A nanobody against ribonuclease VapC1

The starting design was a 122-residue nanobody that sat across a mostly helical face of ribonuclease VapC1 from Aquifex aeolicus.

Starting nanobody: EVQLVESGGGVVQPGGSLRLSCAASGFTYNELFMYWYRQAAGIERELIASIAEGFPNRYVDSVKGRFTISRDNSENTMYLQMNSLRAEDTGLYYCARVVFDEDHLLEYEEYWGQGTLVTVSS

Target: MNSEKVFVDGNVIVDIFDERRVNHKYSVQAIRILLANKFDLLTSSDLITTVYYVLSKIDKKKALSDIKEVVNILEIIPFGKAEVEKAIELMEGDKNFKDLEDTLQYVLAKKEGCKLILSNDKSFYSPDIEVLTTEEFCERWNTL

Predicted structure:
Amino acid sequence: MNSEKVFVDGNVIVDIFDERRVNHKYSVQAIRILLANKFDLLTSSDLITTVYYVLSKIDKKKALSDIKEVVNILEIIPFGKAEVEKAIELMEGDKNFKDLEDTLQYVLAKKEGCKLILSNDKSFYSPDIEVLTTEEFCERWNTL
Amino acid sequence: EVQLVESGGGVVQPGGSLRLSCAASGFTYNELFMYWYRQAAGIERELIASIAEGFPNRYVDSVKGRFTISRDNSENTMYLQMNSLRAEDTGLYYCARVVFDEDHLLEYEEYWGQGTLVTVSS
């Protein structure tokens, strides 16, 4: 089994379930490549509610079904006070961490030992874990 | 009805070669990922090679340079050419294939063959 872990940001999950988004095809392709090659895919519990909120504006019944699919396939990282405090500490100590939500995602990805973060937010900052857009991931995979 | 049937296993001396075959029926998409796994006694199944149209072939480090995965679309058959065989290559070799669901984009099914035994010994 491939035990490498990949953190999937909420915008990639929304891409998968909304055909109108510009990154839809790349995000579906990236996730399918990872699943077929037995990577462990993770996301955070707070991103699940954010994704539901975004998708439910389109179709509430479909949004819930989409979330059920996500939680069946991806591991959901729980977090609490310790993880939030670490994210705050990072933002206070390093001005490159500009967004609390992104910083929390980085903290969770690091805690779980993720080797890659997939995010289509070009401003997502990580000092050590590689961040790729889904298009960049697909291009890299195709050249290997 | 999807079916995978392996063949080509056998007994071979160290340094020898074998070619495994996996005949497939019932698959409709050429973009499917296809795999070879092996299972030694007392160990969990290990993915050793993968092939998919449009992607580079992939290998676990222990077999790189010695094993080659390939396919023949006209025969709907996947192959594993195994060269420079070692005692640690002994095991049951399975082919597998992944098919993604059209309606539930993240769901997939894995299909497996029965396995073919490879024994590397003097």

Nothing was measured in the lab: the structures were computed, and each effect was judged from the predicted interface. Numbering is sequential along each chain, with no antibody scheme.

The binder's CDR3 set Leu106 into a hydrophobic pocket formed by target Ile16, Phe17, Ile31 and Ile73, while the loop backbone hydrogen-bonded to target Arg32 and Glu69. Binder Phe33, Tyr35 and Phe100 gathered around target Ala36, and CDR2 lay against target Trp141 and its neighbours.

The first design combined p.Phe33Val and p.Glu110Gly. Phe33 had rested on target Ile33 and Ala36, and Glu110 had formed a salt bridge with target Lys38. Predicted affinity decreased. No reliable binding arrangement emerged, perhaps because hydrophobic cover and a charge pair were removed together.

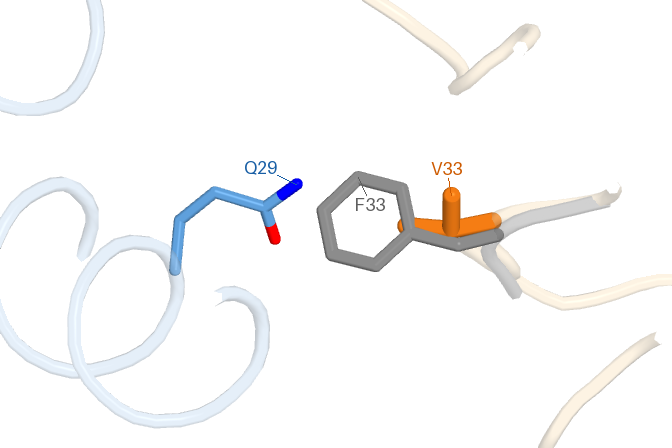
The p.Phe33Val change near target Gln29, with the old side chain gray, the new one orange and target residues blue. Throughout, dashed lines are the polar contacts of just the one model drawn; only those that persist from model to model count as bonds in the text.

Next came p.Tyr35Phe and p.Phe100Trp. Tyr35 had hydrogen-bonded to the backbone of target Ala36, while Phe100 had covered target Arg32, Leu35 and Ala36. The pair was predicted to be neutral and was not kept. Phe35 lost the hydrogen bond and Trp100 lost touch with Ala36, but new bonds from binder Ser50 and Tyr108 to target Asn37 and Lys38 may have compensated.

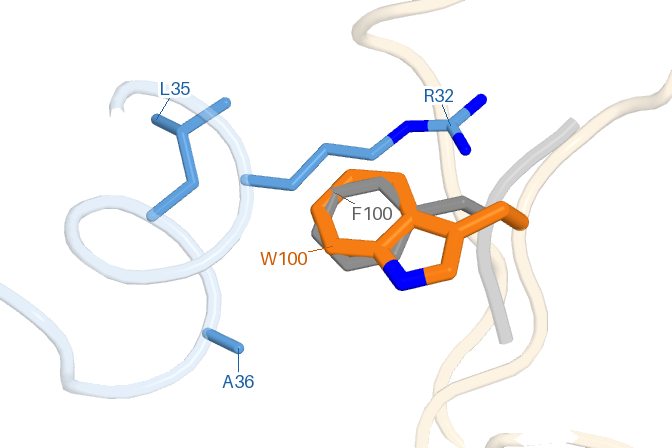
The p.Phe100Trp change with target Arg32, Leu35 and Ala36.

The changes p.Phe55Asn, p.Phe100His and p.Glu107Lys replaced residues lying against target Ile33 and Trp141, the Ala36 patch, and Glu69, respectively. The calculation disfavored them. The binder could not be placed with confidence, plausibly because two hydrophobic rings had become polar side chains.

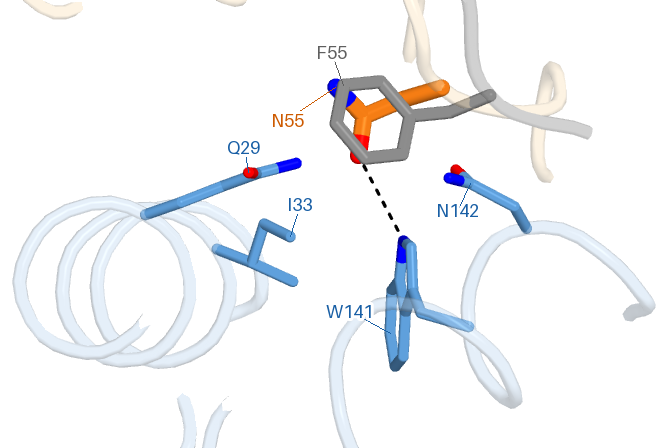
The p.Phe55Asn change with target Gln29, Ile33, Trp141 and Asn142.

Another design carried p.Gly54Leu, p.Phe100Asp and p.Leu105Lys. Gly54 had grazed target Asn142, Phe100 had covered the target's Ala36 patch, and Leu105 had touched target Ile16. This set was predicted to be deleterious. The docking became uncertain, as might be expected when charges replace side chains on nonpolar surface.

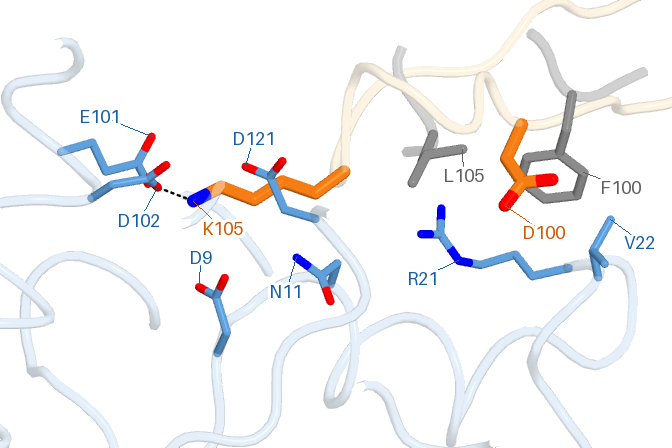
The p.Leu105Lys and p.Phe100Asp changes with target Asp9, Asn11, Arg21 and Glu101.

The same Ala36 patch and Ile16 on the target, along with its Ile33, had been partners of the residues altered by p.Phe33Ala, p.Phe100Asp and p.Leu105Tyr. Predicted affinity fell, leaving no dependable model of the contacts. Removing both phenylalanines was a likely cause, though the changes could not be separated.

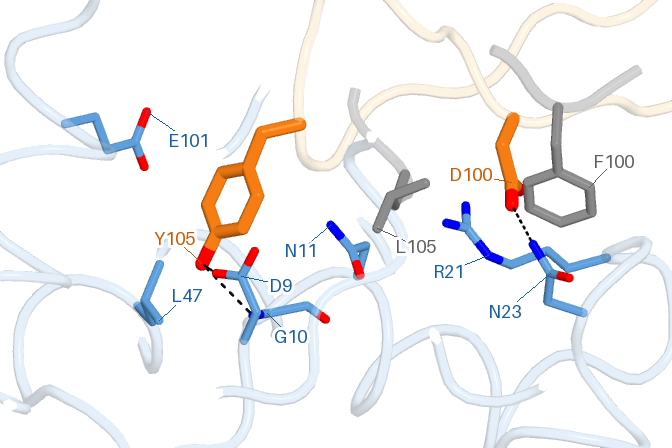
The p.Leu105Tyr and p.Phe100Asp changes with target Asp9, Asn11, Arg21 and Asn23.

A single change, p.Leu106Phe, replaced the leucine in the target's hydrophobic pocket. It was disfavored by the calculation, and the starting nanobody remained the best design so far. The complex was poorly defined, suggesting that a rigid ring fitted badly where leucine had sat.

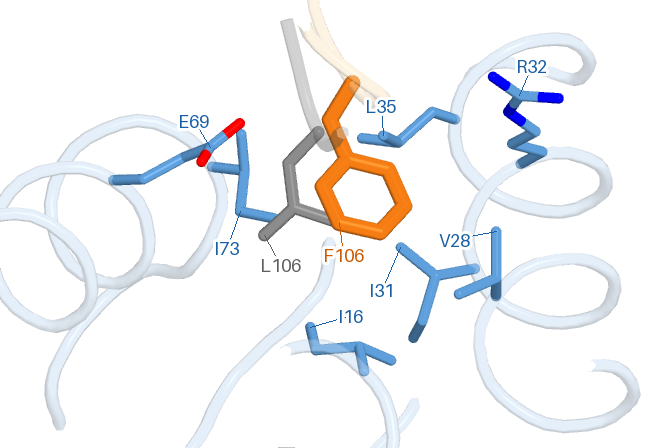
The p.Leu106Phe change with target Ile16, Ile31, Glu69 and Ile73.

Then p.Ala52Phe was paired with p.Leu105Pro. Ala52 had lacked a steady partner, while Leu105 had touched target Ile16 and bonded through its backbone to target Arg32 and Glu69. Predicted affinity increased, and both changes were carried forward. Phe52 reached target Ile33, and Pro105 added target Phe17 while giving up the Glu69 bond. Either the extra hydrophobic contact or a loop stiffened by proline could have been responsible.

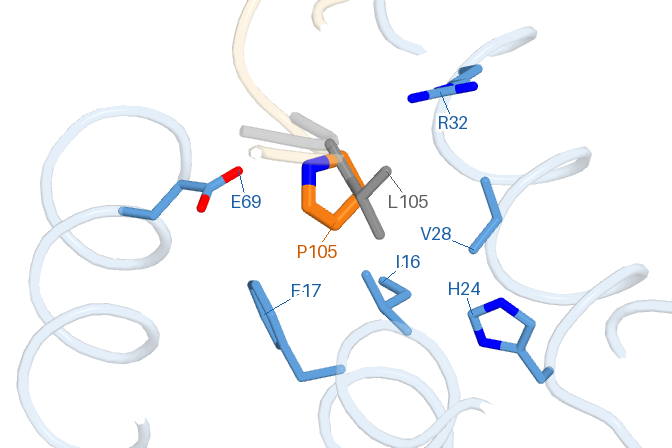
The p.Leu105Pro change with target Ile16, Phe17, Arg32 and Glu69.

On that background came p.Arg58Met, p.Pro105His and p.Leu106Lys. Arg58 had lain against target Met1, Trp141 and Leu144, Pro105 against target Ile16 and Phe17, and Leu106 in the pocket. The combination was predicted to be strongly deleterious. No credible docking remained, and the cost of burying a lysine among hydrophobic residues was a reasonable suspect.

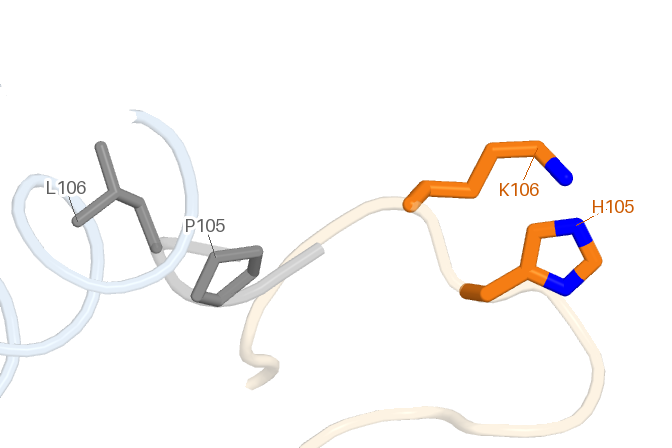
The p.Leu106Lys and p.Pro105His changes in the binder.

The change p.Leu106Tyr was made alone, at a pocket leucine that by now also touched target Val70. Predicted affinity decreased sharply. The new contacts could not be trusted, but together with the phenylalanine result this suggested a pocket too tight for aromatic rings.

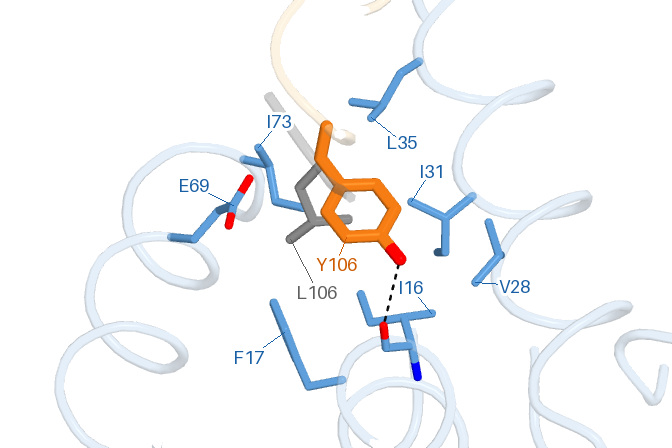
The p.Leu106Tyr change with target Ile16, Phe17, Ile31 and Ile73.

In CDR2, p.Phe55Tyr added a hydroxyl to a ring resting on target Gln29, Ile33, Trp141 and Asn142. The calculation favored it, making this the best design so far. Tyr55 kept those contacts and hydrogen-bonded to Gln29. The gain probably came from meeting a polar neighbour without sacrificing the ring's packing.

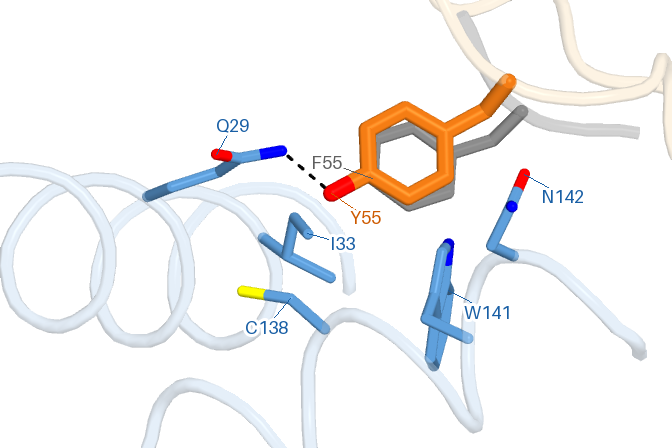
The p.Phe55Tyr change with target Gln29, Ile33, Trp141 and Asn142.

The following design introduced p.Met34Leu, p.Arg58Lys and p.His104Gly. Met34 had made no consistent contact, Arg58 had bonded to the backbone of target Trp141 and Leu144, and His104 had hydrogen-bonded to target Glu69. The set was predicted to be deleterious. Leu34 stayed off the interface and Lys58 preserved the backbone bonds, but Gly104 only brushed the target. Losing the histidine's contact, or loosening the loop, may have outweighed a new salt bridge from binder Glu31 to target Arg32.

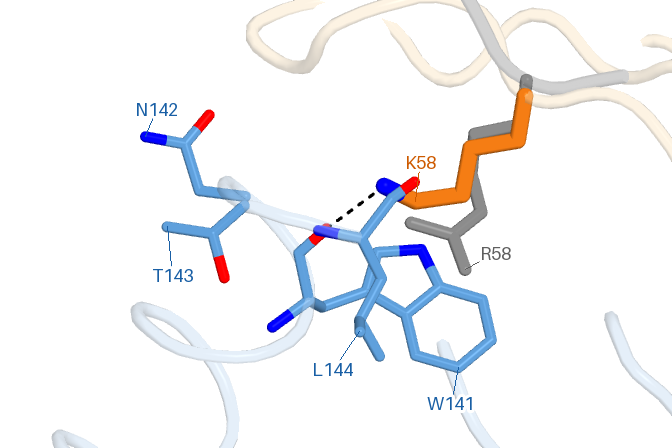
The p.Arg58Lys change with target Trp141, Asn142, Thr143 and Leu144.

Next were p.Thr28Ile, p.Phe52Gln and p.Leu106Ile. Neither Thr28 nor, at this stage, Phe52 had touched the target steadily, whereas Leu106 had filled the pocket. Predicted affinity rose, and all three changes were kept. Ile28 found no regular partner, Gln52 hydrogen-bonded to target Trp141, and Ile106 held the pocket contacts apart from target Val70. The new bond or isoleucine's different branching could each have helped.

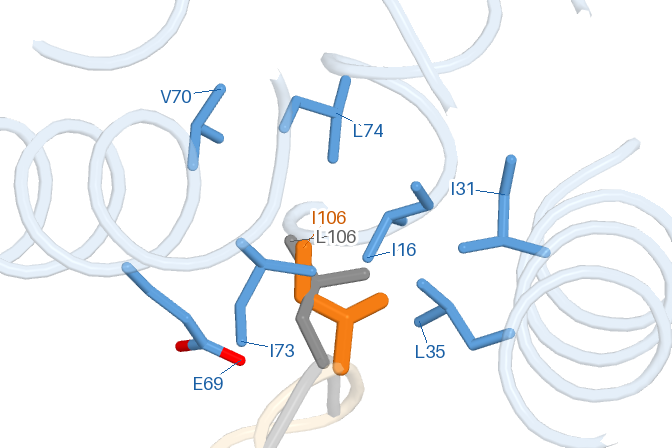
The p.Leu106Ile change with target Ile16, Ile31, Val70 and Ile73.

With p.Phe33Trp and p.Phe100Pro, the residues replaced were the rings that between them had covered target Arg32, Ile33, Leu35 and Ala36. This design was heavily disfavored by the calculation. It had no well-defined placement; tryptophan may have crowded the helix, or proline may have stripped away packing and bent CDR3.

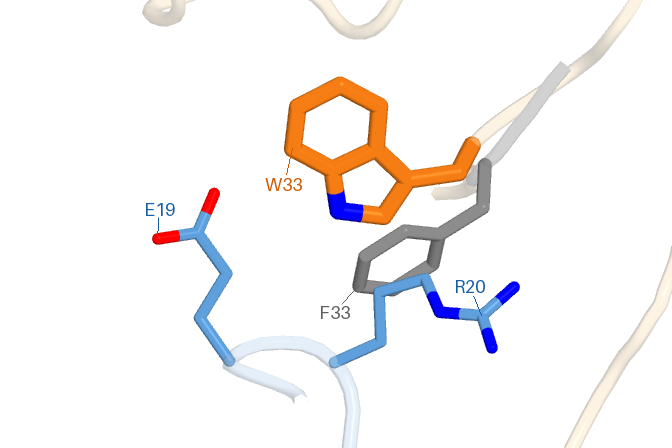
The p.Phe33Trp change with target Glu19 and Arg20.

Another pairing was p.Tyr35Gln with p.Ile106Arg. Tyr35 had leaned on target Ala36 and bonded to its backbone, and Ile106 had occupied the pocket. A large decrease in predicted affinity followed. The binding arrangement was unresolved, consistent with a pocket that rejects long charged side chains, although losing the tyrosine may also have mattered.

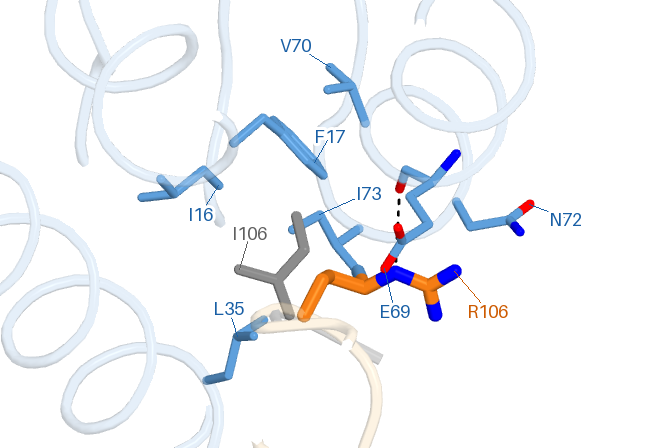
The p.Ile106Arg change with target Ile16, Phe17, Glu69 and Ile73.

The changes p.Pro56Ala, p.His104Gly and p.Ile106Leu affected residues that had touched target Asn142, Glu69 and the pocket, respectively. They were predicted to be probably deleterious and were not retained. Ala56 made a backbone hydrogen bond to Asn142 and Leu106 regained target Val70, but Gly104 scarcely reached Glu69. Glycine was again a possible liability, though it was never tested alone.

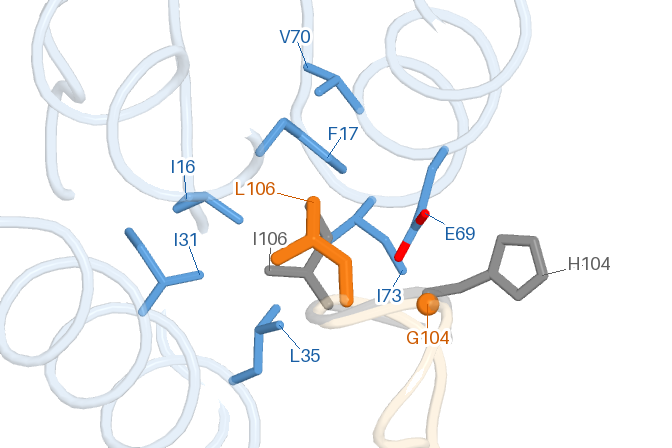
The p.Ile106Leu and p.His104Gly changes with target Ile16, Glu69, Val70 and Ile73.

Then p.Val98Thr accompanied p.Ile106Leu. Val98 had sat against target Ala36, and Ile106 in the pocket. The calculation disfavored the pair. Thr98 still touched Ala36 and Leu106 again reached target Val70, but hydrogen bonds from binder Arg58 to target Trp141 and binder Glu107 to target Glu69 disappeared. Isoleucine may have seated the binder better, or threonine may have been too polar for its spot.

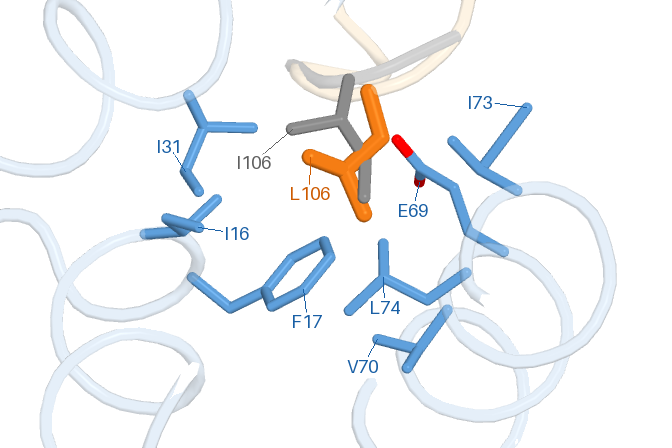
The p.Ile106Leu change with target Ile16, Phe17, Val70 and Ile73.

A further design combined p.Glu31Asp, p.Arg58Lys and p.His104Arg. Glu31 had lacked a stable contact, Arg58 had bonded to the backbone of target Trp141 and Leu144, and His104 had rested on target Glu69. Predicted affinity increased slightly, and the changes were kept. Asp31 remained unengaged, Lys58 held the backbone bonds, and Arg104 lay against Glu69. A positive charge beside that glutamate may have helped, but no salt bridge appeared and the contacts did not clearly explain the gain.

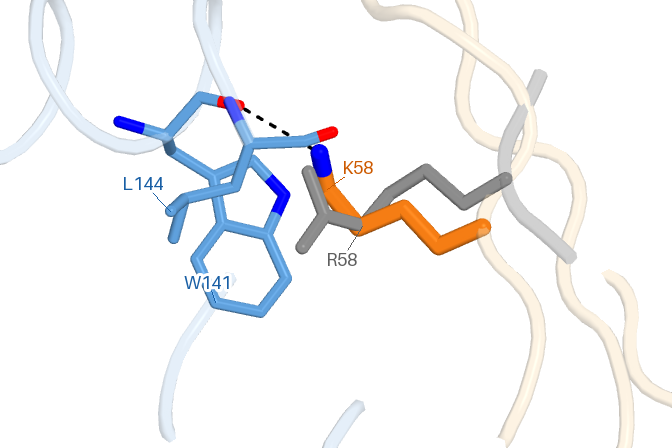
The p.Arg58Lys change with target Trp141 and Leu144.

That design was the best overall, with predicted affinity far above the start, although confidence in its modelled interface was only moderate. It carried p.Thr28Ile, p.Glu31Asp, p.Ala52Gln, p.Phe55Tyr, p.Arg58Lys, p.His104Arg, p.Leu105Pro and p.Leu106Ile.

Final nanobody: EVQLVESGGGVVQPGGSLRLSCAASGFIYNDLFMYWYRQAAGIERELIASIQEGYPNKYVDSVKGRFTISRDNSENTMYLQMNSLRAEDTGLYYCARVVFDEDRPIEYEEYWGQGTLVTVSS

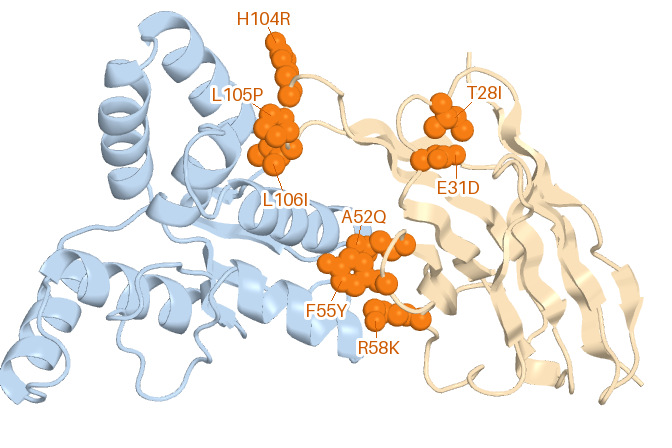
The final complex, with the target pale blue, the binder pale orange and side chains that differ from the start as orange spheres.

Against this target, the predictions favor a branched aliphatic side chain at binder position 106, with isoleucine perhaps ahead of leucine, on a loop whose backbone bonds to target Arg32 and Glu69. They favor keeping binder Phe33, Tyr35, Val98 and Phe100 around target Ala36, and Glu110 opposite target Lys38. Tyrosine at binder position 55, which both packs and hydrogen-bonds, was the only gain traced to a single change. Less certainly, they favor proline at binder position 105, glutamine at 52, arginine or lysine at 58 to bond to the target's C-terminal backbone, and arginine or histidine at 104 to reach target Glu69. They argue against aromatic rings at 106 and, on the evidence of combined changes, against positive charge there, glycine at 104, and small or polar replacements for the phenylalanines at 33 and 100.